Mutating a nanobody against a VOC family protein

The target is a VOC family protein from the Terrabacteria group, possibly a single domain of it: MTLKMEHNCICVTDLDRTIRFYEEALQLTVRRRKSADDREIVFLGSDLVPHQIEVIQMKDHPGPYELGENPTHLAFRADDIDAAREFHTKMGCFHHDLPAFGVYFIQDPDGYLCEIMPTRR

The starting binder is a nanobody: EVQLVESGGGLVQPGGSLRLSCAASGRIFSGGELGWYRQAPGKGRELVAGILVANGETGYADSVKGRFTISRDNAKNTLYLQMNSLRPEDTAVYYCAFINWGSSGGRYVVTDYWGQGTLVTVSS

This is the structural model for those sequences.
């Protein structure tokens, strides 16, 4: 029996805003769209890996989501982490760093964190 | 609120050892890092070692790797820094810090808490 990782999921309040953020910050694009009576769904990804981010906008959710006490995150490797840090800082999404681990975090428009890691050596 | 109090600094000869302690009071949220920072005369404050609250993973600055060990006693709510093979360049004021990025009002907001520092002098 084989299980393959396919996607994680986040809920957002403004789907177009989220799409623009992930295109600019992380070079992800819409790979698939789905609609239902109560929600709109896109899957964000790239040709680099098969994993995608499922993004759901519930039509009747009027305010921000409660993200929970423990910040979960999705990690990305940068080929040039110093250039990426400069870019995300200018973009305004840099959140904090962990210098002991050589990584930093960015925050998306709904408050979800993404970890930026260097290429393995 | 979180309060941090360092102890264990002092004068030590090169090659010697010291153990720093940081007593924490208040709630230490899982979305954060407990760490030791230091500031040498005429220099900026720099990370020495950190421990992630959620999973206990530790990290070290290159200058101290293999010589210093960070640890935490959850029952006593105390952070430690074991410093071995001390060098004159380790001379600094050492600060305990909690850098929290956990939830506050539905958002992850970075808040940091610092102790007042404890002086370590490595000199013959």
């Amino acid at each position: 029996m084989t299980l393959k990782m396919e996607h994680n999921c986040i809920c957002v309040t403004d789907l177009d805003r989220t799409i623009r953020f992930y295109e600019e910050a992380l070079q992800l694009t819409v790979r698939r769209r789905k609609s239902a009576d109560d929600r709109e769904i896109v899957f964000l990804g790239s040709d680099l890996v098969p994993h995608q981010i499922e993004v759901i906008q519930m039509k009747d959710h009027p305010g921000p989501y409660e993200l929970g006490e423990n910040p979960t995150h999705l990690a990305f490797r940068a080929d040039d982490i110093d250039a990426a840090r400069e870019f995300h800082t200018k973009m305004g999404c840099f959140h904090h760093d962990l210098p002991a681990f050589g990584v930093y975090f960015i925050q998306d428009p709904d408050g979800y964190l993404c970890e930026i890691m260097p290429t393995r050596r | 609120e979180v309060q941090l109090v360092e102890s264990g600094g002092g004068l030590v000869q090169p090659g010697g050892s010291l153990r720093l302690s940081c007593a924490a009071s208040g709630r230490i949220f899982s979305g954060g890092e407990l760490g030791w920072y230091r500031q040498a005369p005429g220099k900026g404050r720099e990370l020495v070692a950190g421990i992630l609250v959620a999973n206990g993973e530790t990290g070290y600055a290159d200058s101290v790797k293999g010589r210093f060990t960070i640890s935490r006693d959850n029952a006593k709510n105390t952070l430690y820094l074991q410093m071995n093979s001390l060098r004159p360049e380790d001379t600094a004021v050492y600060y305990c810090a909690f850098i929290n990025w956990g939830s506050s009002g539905g958002r992850y907001v970075v808040t940091d808490y610092w102790g007042q520092g404890t002086l370590v002098t490595v000199s013959s």

The site on the target combines strand residues (H95 to L98, Q107, D108, G111 and L113) with loop residues (P64 to P71, P99 to F101, P109 and D110). It offers a mix of hydrophobic, polar and acidic side chains.

All structures and changes in binding here are predictions, and none has been measured. Residues are numbered sequentially along each chain, without an antibody numbering scheme. Mutations always belong to the binder, and each trial is compared with the template, the best design so far. The first template is the starting nanobody, which the model cannot place reliably on the target, so its residues have no assignable contacts.

What does S30→R/G59→A do? It puts a long, positive side chain in CDR1 and adds a methyl group in CDR2. The variant ranks lower than the template. Its placement is also uncertain, so no contact accounts for the drop, and both mutations are discarded.

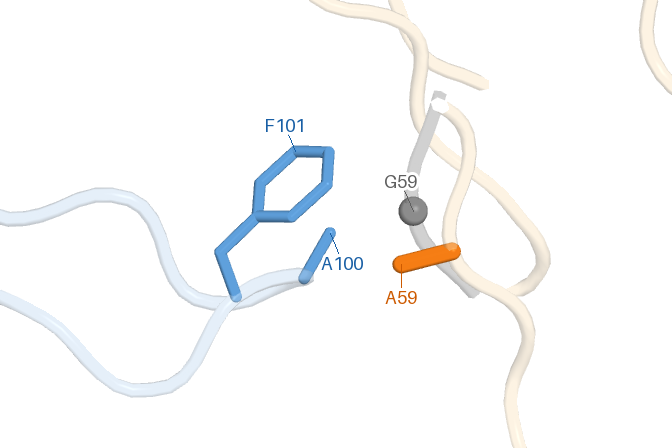
G59→A is shown with target A100 and F101, with the old side chain in gray, the new one in orange and the target's residues in blue. Here and below, any dashes link polar atoms that lie close in one sampled model; the text follows the consensus of the predictions, so the two can differ.

How does R27→S/L52→H/G106→V/Y108→F fare? CDR1 loses a charge, CDR2 trades a leucine for a polar ring, and CDR3 gains a branched side chain while losing a hydroxyl. Binding is predicted to be weaker. With no dependable pose, the cause cannot be traced, and the template stays.

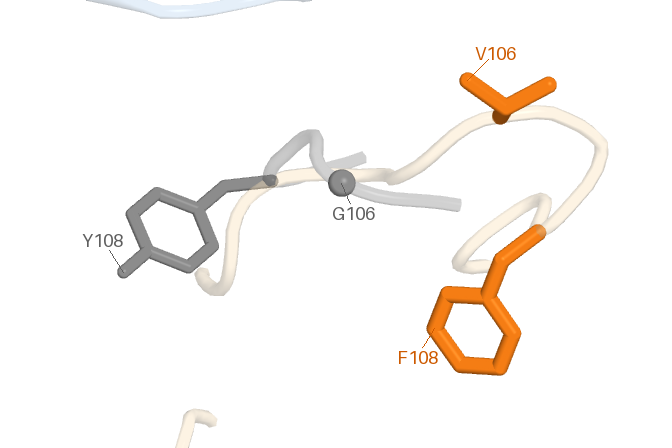
Y108→F and G106→V are shown with the old binder laid onto the new pose and no target residue near enough to draw.

What follows from E33→R/E57→V/G102→S/Y108→R? Together these remove acids from CDR1 and CDR2 and add arginines to CDR1 and CDR3, making the binder more positive. By the score, the result is inferior and is set aside. Although the site has acidic residues, this added charge does not settle the binder there.

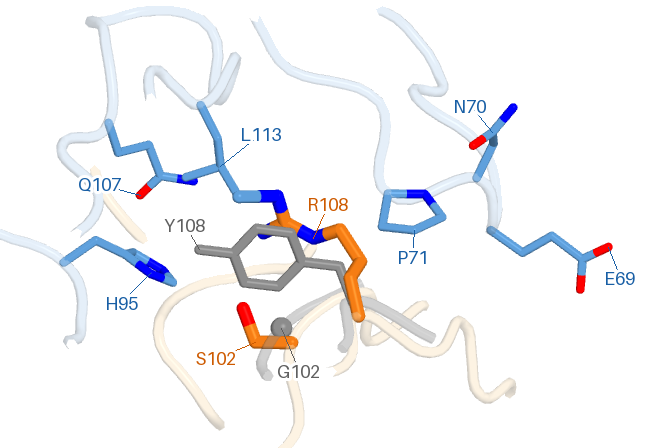
Y108→R and G102→S are shown with target E69, N70, P71, H95, Q107 and L113, the old binder laid onto the new pose.

What about V109→I/V110→I? Each of these neighbouring CDR3 residues grows by one carbon and remains branched and hydrophobic. The model finds this variant less likely to bind. It yields no trustworthy contacts to explain why, and the valines stay.

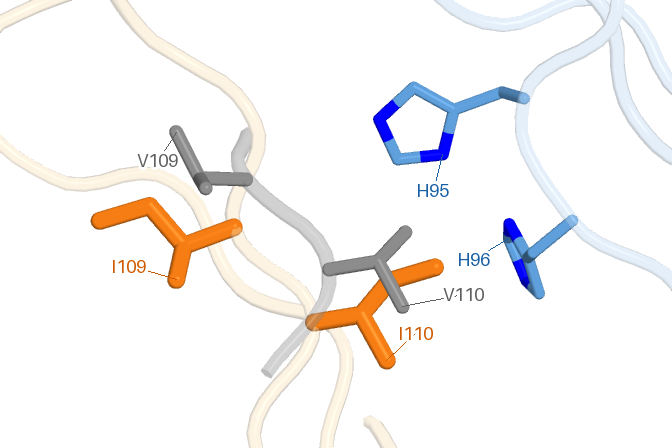
V110→I and V109→I are shown with target H95 and H96.

How does G59→P/R107→L compare? Proline restricts the CDR2 backbone where glycine allowed freedom, and leucine removes a charge and hydrogen-bond donors from CDR3. The pair ranks lower and is dropped. The binder's position remains unresolved, leaving the reason open.

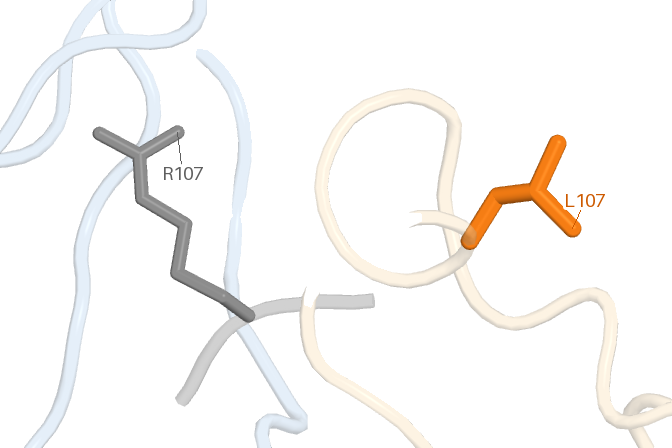
R107→L is shown with the old binder laid onto the new pose and no target residue within drawing range.

What happens with S30→L/S103→R? Small serines give way to a hydrophobic residue in CDR1 and a positive one in CDR3. This design is predicted to bind more weakly, so the serines remain. Neither larger side chain finds a reliable partner on the target.

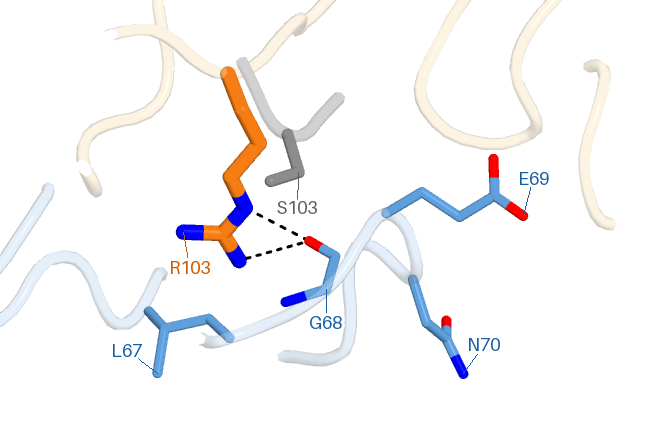
S103→R is shown with target L67, G68, E69 and N70.

What is the effect of G102→S/V110→A? Both lie in CDR3, where the first limits backbone freedom and the second trims hydrophobic surface. The template is kept, as the variant is inferior by the score. The modelled complex is too uncertain to say which change matters.

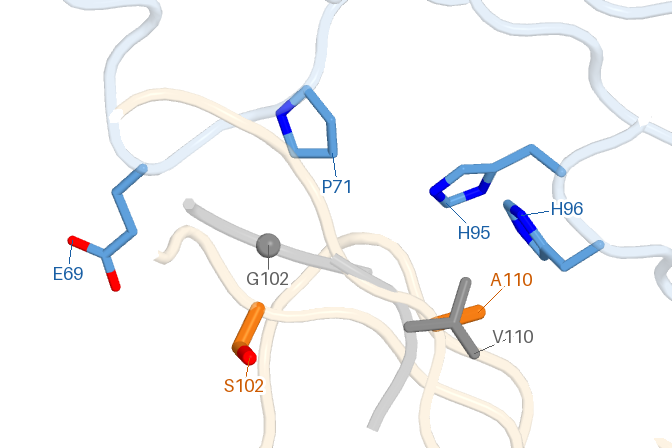
V110→A and G102→S are shown with target E69, P71, H95 and H96.

Where does G31→D/G102→R/S103→G/Y108→F land? It adds an acid to CDR1, while CDR3 gains an arginine, has a glycine shifted along by one place and loses the tyrosine hydroxyl. It lands lower in the ranking and is not kept. No credible interface emerges to explain this.

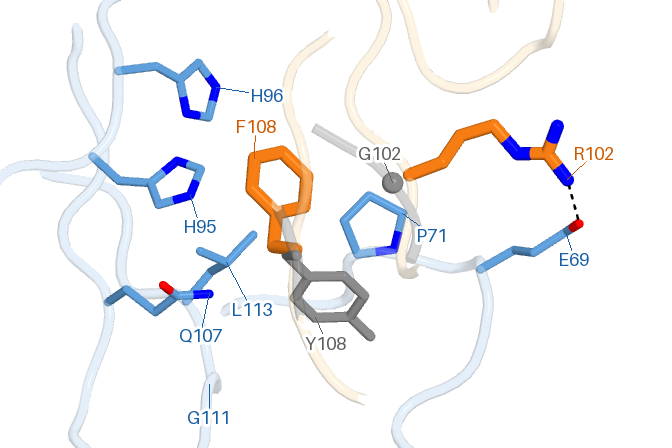
Y108→F and G102→R are shown with target E69, P71, H95, H96, Q107, G111 and L113.

How does the model judge R27→N/S103→T? A neutral amide replaces a CDR1 charge, and a CDR3 residue gains a methyl group while keeping its hydroxyl. It judges the variant less likely to bind. The pose is again unreliable, and the template is unchanged.

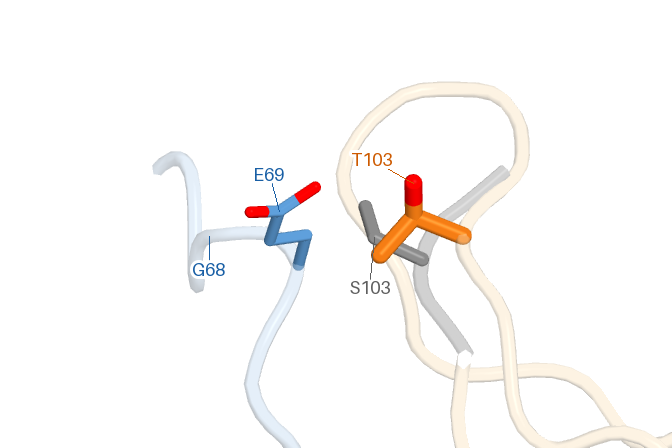
S103→T is shown with target G68 and E69.

What comes of S103→H/R107→N? Both new CDR3 residues can form hydrogen bonds, but the first is bulkier than before and the second is shorter and uncharged. Weaker binding is predicted, and the pair is discarded. No particular bond can be identified as gained or lost.

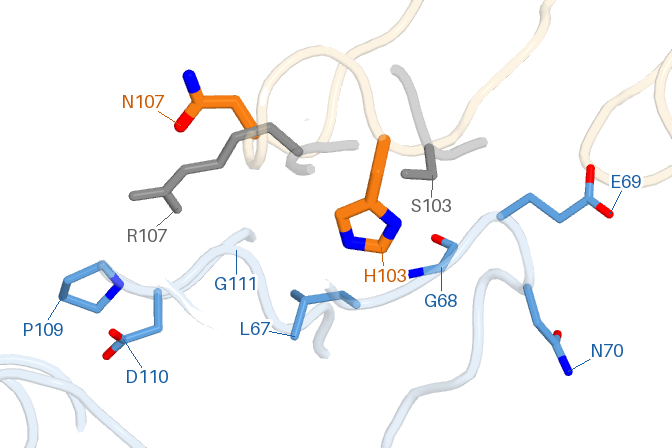
S103→H and R107→N are shown with target L67 to N70 and P109 to G111.

What does F29→Y/S30→N/E33→M/Y108→D bring? It reworks the polarity of CDR1 and replaces a CDR3 aromatic ring with a short acid. The variant ranks lower and is left behind. An aspartate might be unwelcome near the site's own acids, but without a firm pose that is speculation.

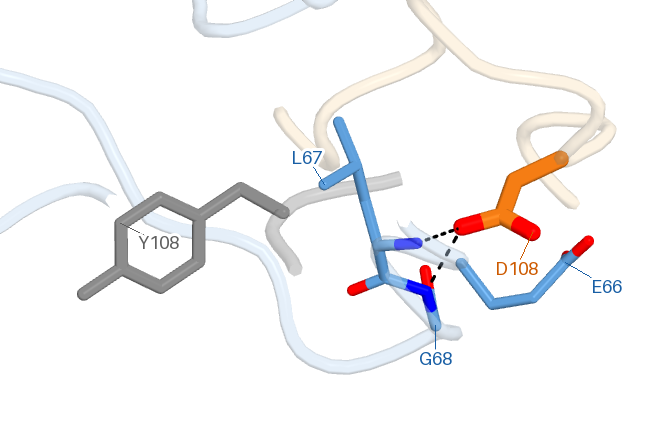
Y108→D is shown with target E66, L67 and G68, the old binder laid onto the new pose.

How does R27→V/F29→Y/Y108→T/V109→N turn out? CDR1 loses a charge and gains a hydroxyl, while a bulky, largely hydrophobic pair in CDR3 becomes compact and polar. The score marks it as inferior, so the template stands. There are no dependable contacts from which to read a cause.

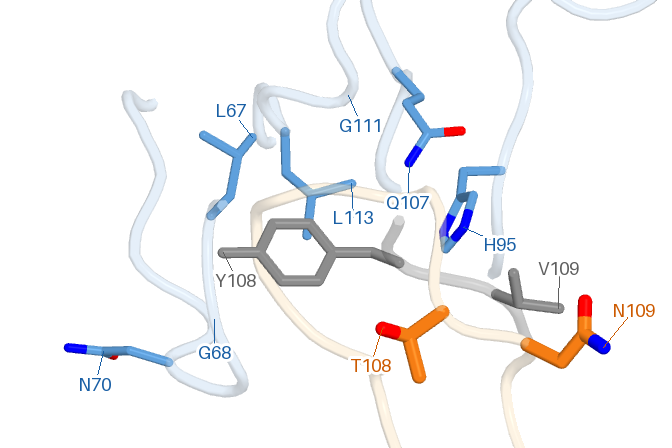
Y108→T and V109→N are shown with target L67, G68, N70, H95, Q107, G111 and L113.

What happens under R107→Q/Y108→W? In CDR3, a neutral amide replaces the arginine and the aromatic residue beside it grows. By the model, binding becomes less likely, and neither mutation is kept. The binder still has no settled position to explain the result.

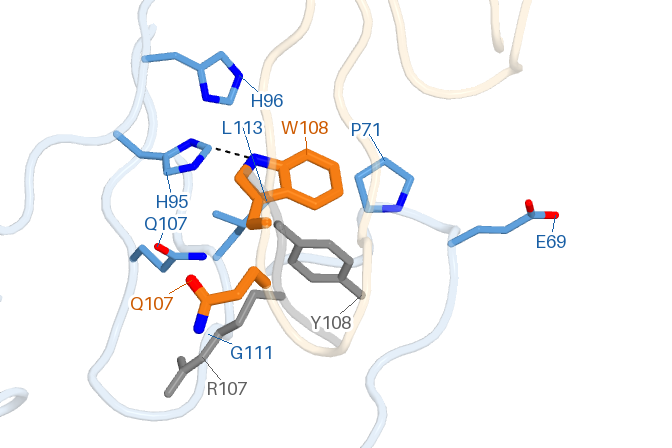
Y108→W and R107→Q are shown with target E69, P71, H95, H96, Q107, G111 and L113.

What does W101→Q/D112→Y do? One CDR3 position goes from aromatic to polar and another from acidic to aromatic, and neither old residue has an assignable contact. The variant ranks far higher and becomes the template. The binder now takes a defined position, with its Q101 lying against target H96 and hydrogen bonding to it. Its Y112 just grazes target H96 and D97. Removing an acid near target D97 may relieve repulsion, or the pair may reshape CDR3, but neither mutation can be credited alone.

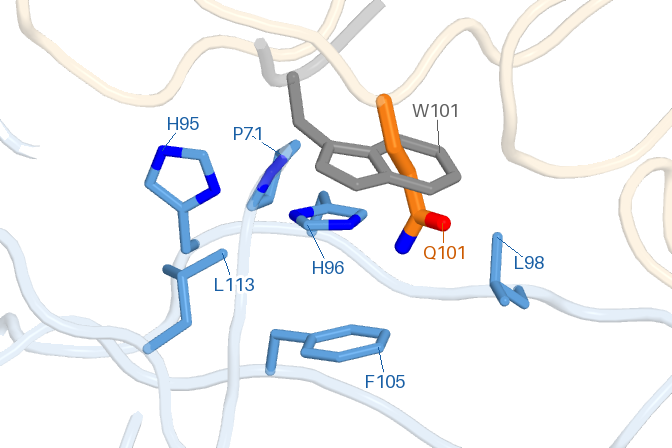
W101→Q is shown with target P71, H95, H96, L98, F105 and L113.

How does G31→A/I99→L/Q101→W/G106→S compare? In the template, G31 in CDR1 has no lasting contact. In CDR3, I99 rests on target L98 and P99, Q101 touches and hydrogen bonds to target H96, and G106 forms a backbone hydrogen bond with target L67. The variant is predicted to bind more tightly, and all four mutations carry forward.

The restored W101 lies across target P71, H96 and L98, while A31 meets target P71 and S106 meets target P64. Binder L99 only brushes target H96, D97 and L98. The backbone bond to target L67 passes to binder G105, and binder R107 gains hydrogen bonds to the backbone of target D108 and P109. Binder E33 loses its backbone-directed bond to target A100 and its contacts with A100 and F101. Broader nonpolar packing and the new bonds plausibly outweigh these losses. Glutamine at 101 is evidently not essential, though the starting design shows that tryptophan there is not sufficient.

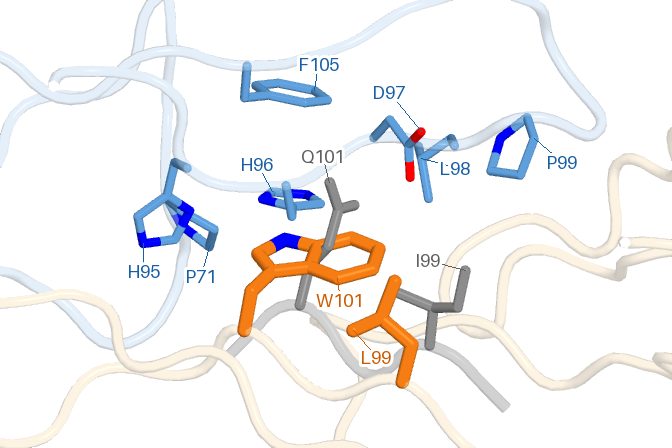
Q101→W and I99→L are shown with target P71, H95 to P99 and F105.

What is the effect of F29→S/E57→R? F29 in CDR1 makes no consistent contact with the target, while E57 in CDR2 leans against target F101. This variant is superior by the score and takes over as the template. S29 likewise stays clear, R57 keeps the contact with target F101, and binder S103 gains a hydrogen bond to the backbone of target L67. Arginine may suit an aromatic face better than glutamate does, since its flat, positive end can stack on the ring. An indirect effect of S29 on loop shape is also possible.

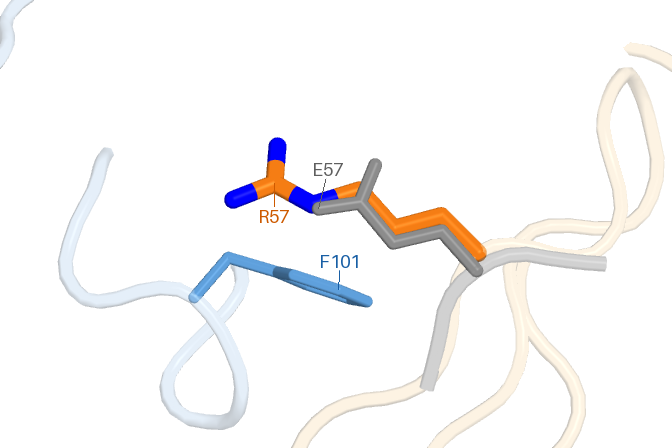
E57→R is shown with target F101.

What follows from W101→F/R107→L? In CDR3, W101 covers target P71, H96 and L98, while R107 lies along target Q107 and G111 and hydrogen bonds to the backbone of target D108 and P109. Predicted binding is much weaker, and the template stays. The model can no longer place the binder reliably. Leucine's side chain cannot donate hydrogen bonds and phenylalanine offers less surface than tryptophan, so two anchors may be weakened at once, in unknown proportions.

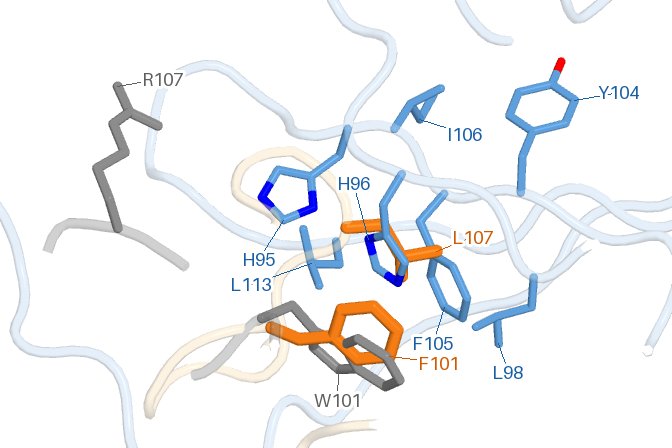
R107→L and W101→F are shown with target H95, H96, L98, Y104, F105, I106 and L113, the variant laid onto the earlier design's pose.

How does G59→L/S106→L fare? G59 in CDR2 makes glancing contact with target A100 and F101, and S106 in CDR3 sits against target P64. The variant ranks far lower and is discarded. It too loses a defined pose. Leucine may crowd either spot, or the binder may need glycine's flexibility at 59. That fits the earlier variants with alanine or proline at 59 and valine at 106, although each carried other mutations.

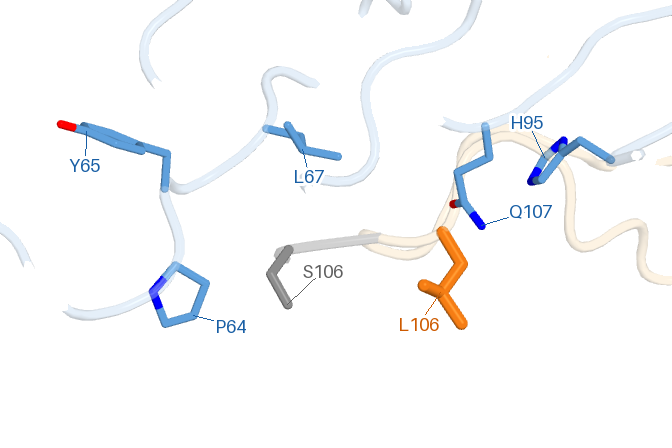
S106→L is shown with target P64, Y65, L67, H95 and Q107, the variant laid onto the earlier design's pose.

The best design overall carries F29→S/G31→A/E57→R/I99→L/G106→S/D112→Y and ranks far above the start, with an interface modelled at moderate confidence: EVQLVESGGGLVQPGGSLRLSCAASGRISSAGELGWYRQAPGKGRELVAGILVANGRTGYADSVKGRFTISRDNAKNTLYLQMNSLRPEDTAVYYCAFLNWGSSGSRYVVTYYWGQGTLVTVSS

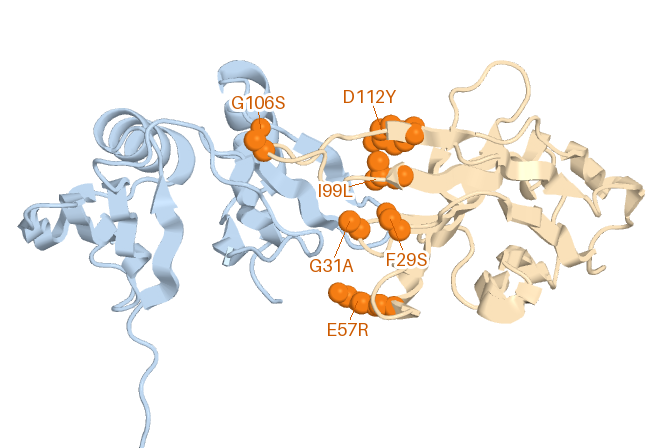
The final complex is shown with the target in pale blue, the binder in pale orange and side chains that differ from the start as orange spheres.

What does this target want from a binder? The predictions favor a CDR3 that combines aromatic packing with hydrogen bonds to the target's backbone. Binder W101 supplies a broad ring over target P71, H96 and L98. Binder Y108 nestles against target L67, P71 and L113, hydrogen bonds to the backbone of target G68, and uses its own backbone to bond with target H95. Binder R107 provides a long donor reaching the backbone of target D108 and P109, and V110 adds compact hydrophobic contact with target H95 and H96. Small residues at binder 103, 105 and 106 follow the target loop around P64 and L67.

Around this core, binder A31 meets target P71, E33 lies on target L98, and framework L47 covers target P99 and A100. Binder L52 offers a hydrophobic side chain to target L98 and F101, with R57 also against F101. The favored designs all have tyrosine in place of aspartate at binder 112, despite its slight contact.

The predictions argue against bulk at binder 59 and 106, and against shrinking W101 while removing the donors of R107. Every variant replacing Y108 also ranks lower, though only on the unplaced starting design. Because all mutations come in groups, these preferences are firmer for the combinations than for any single residue.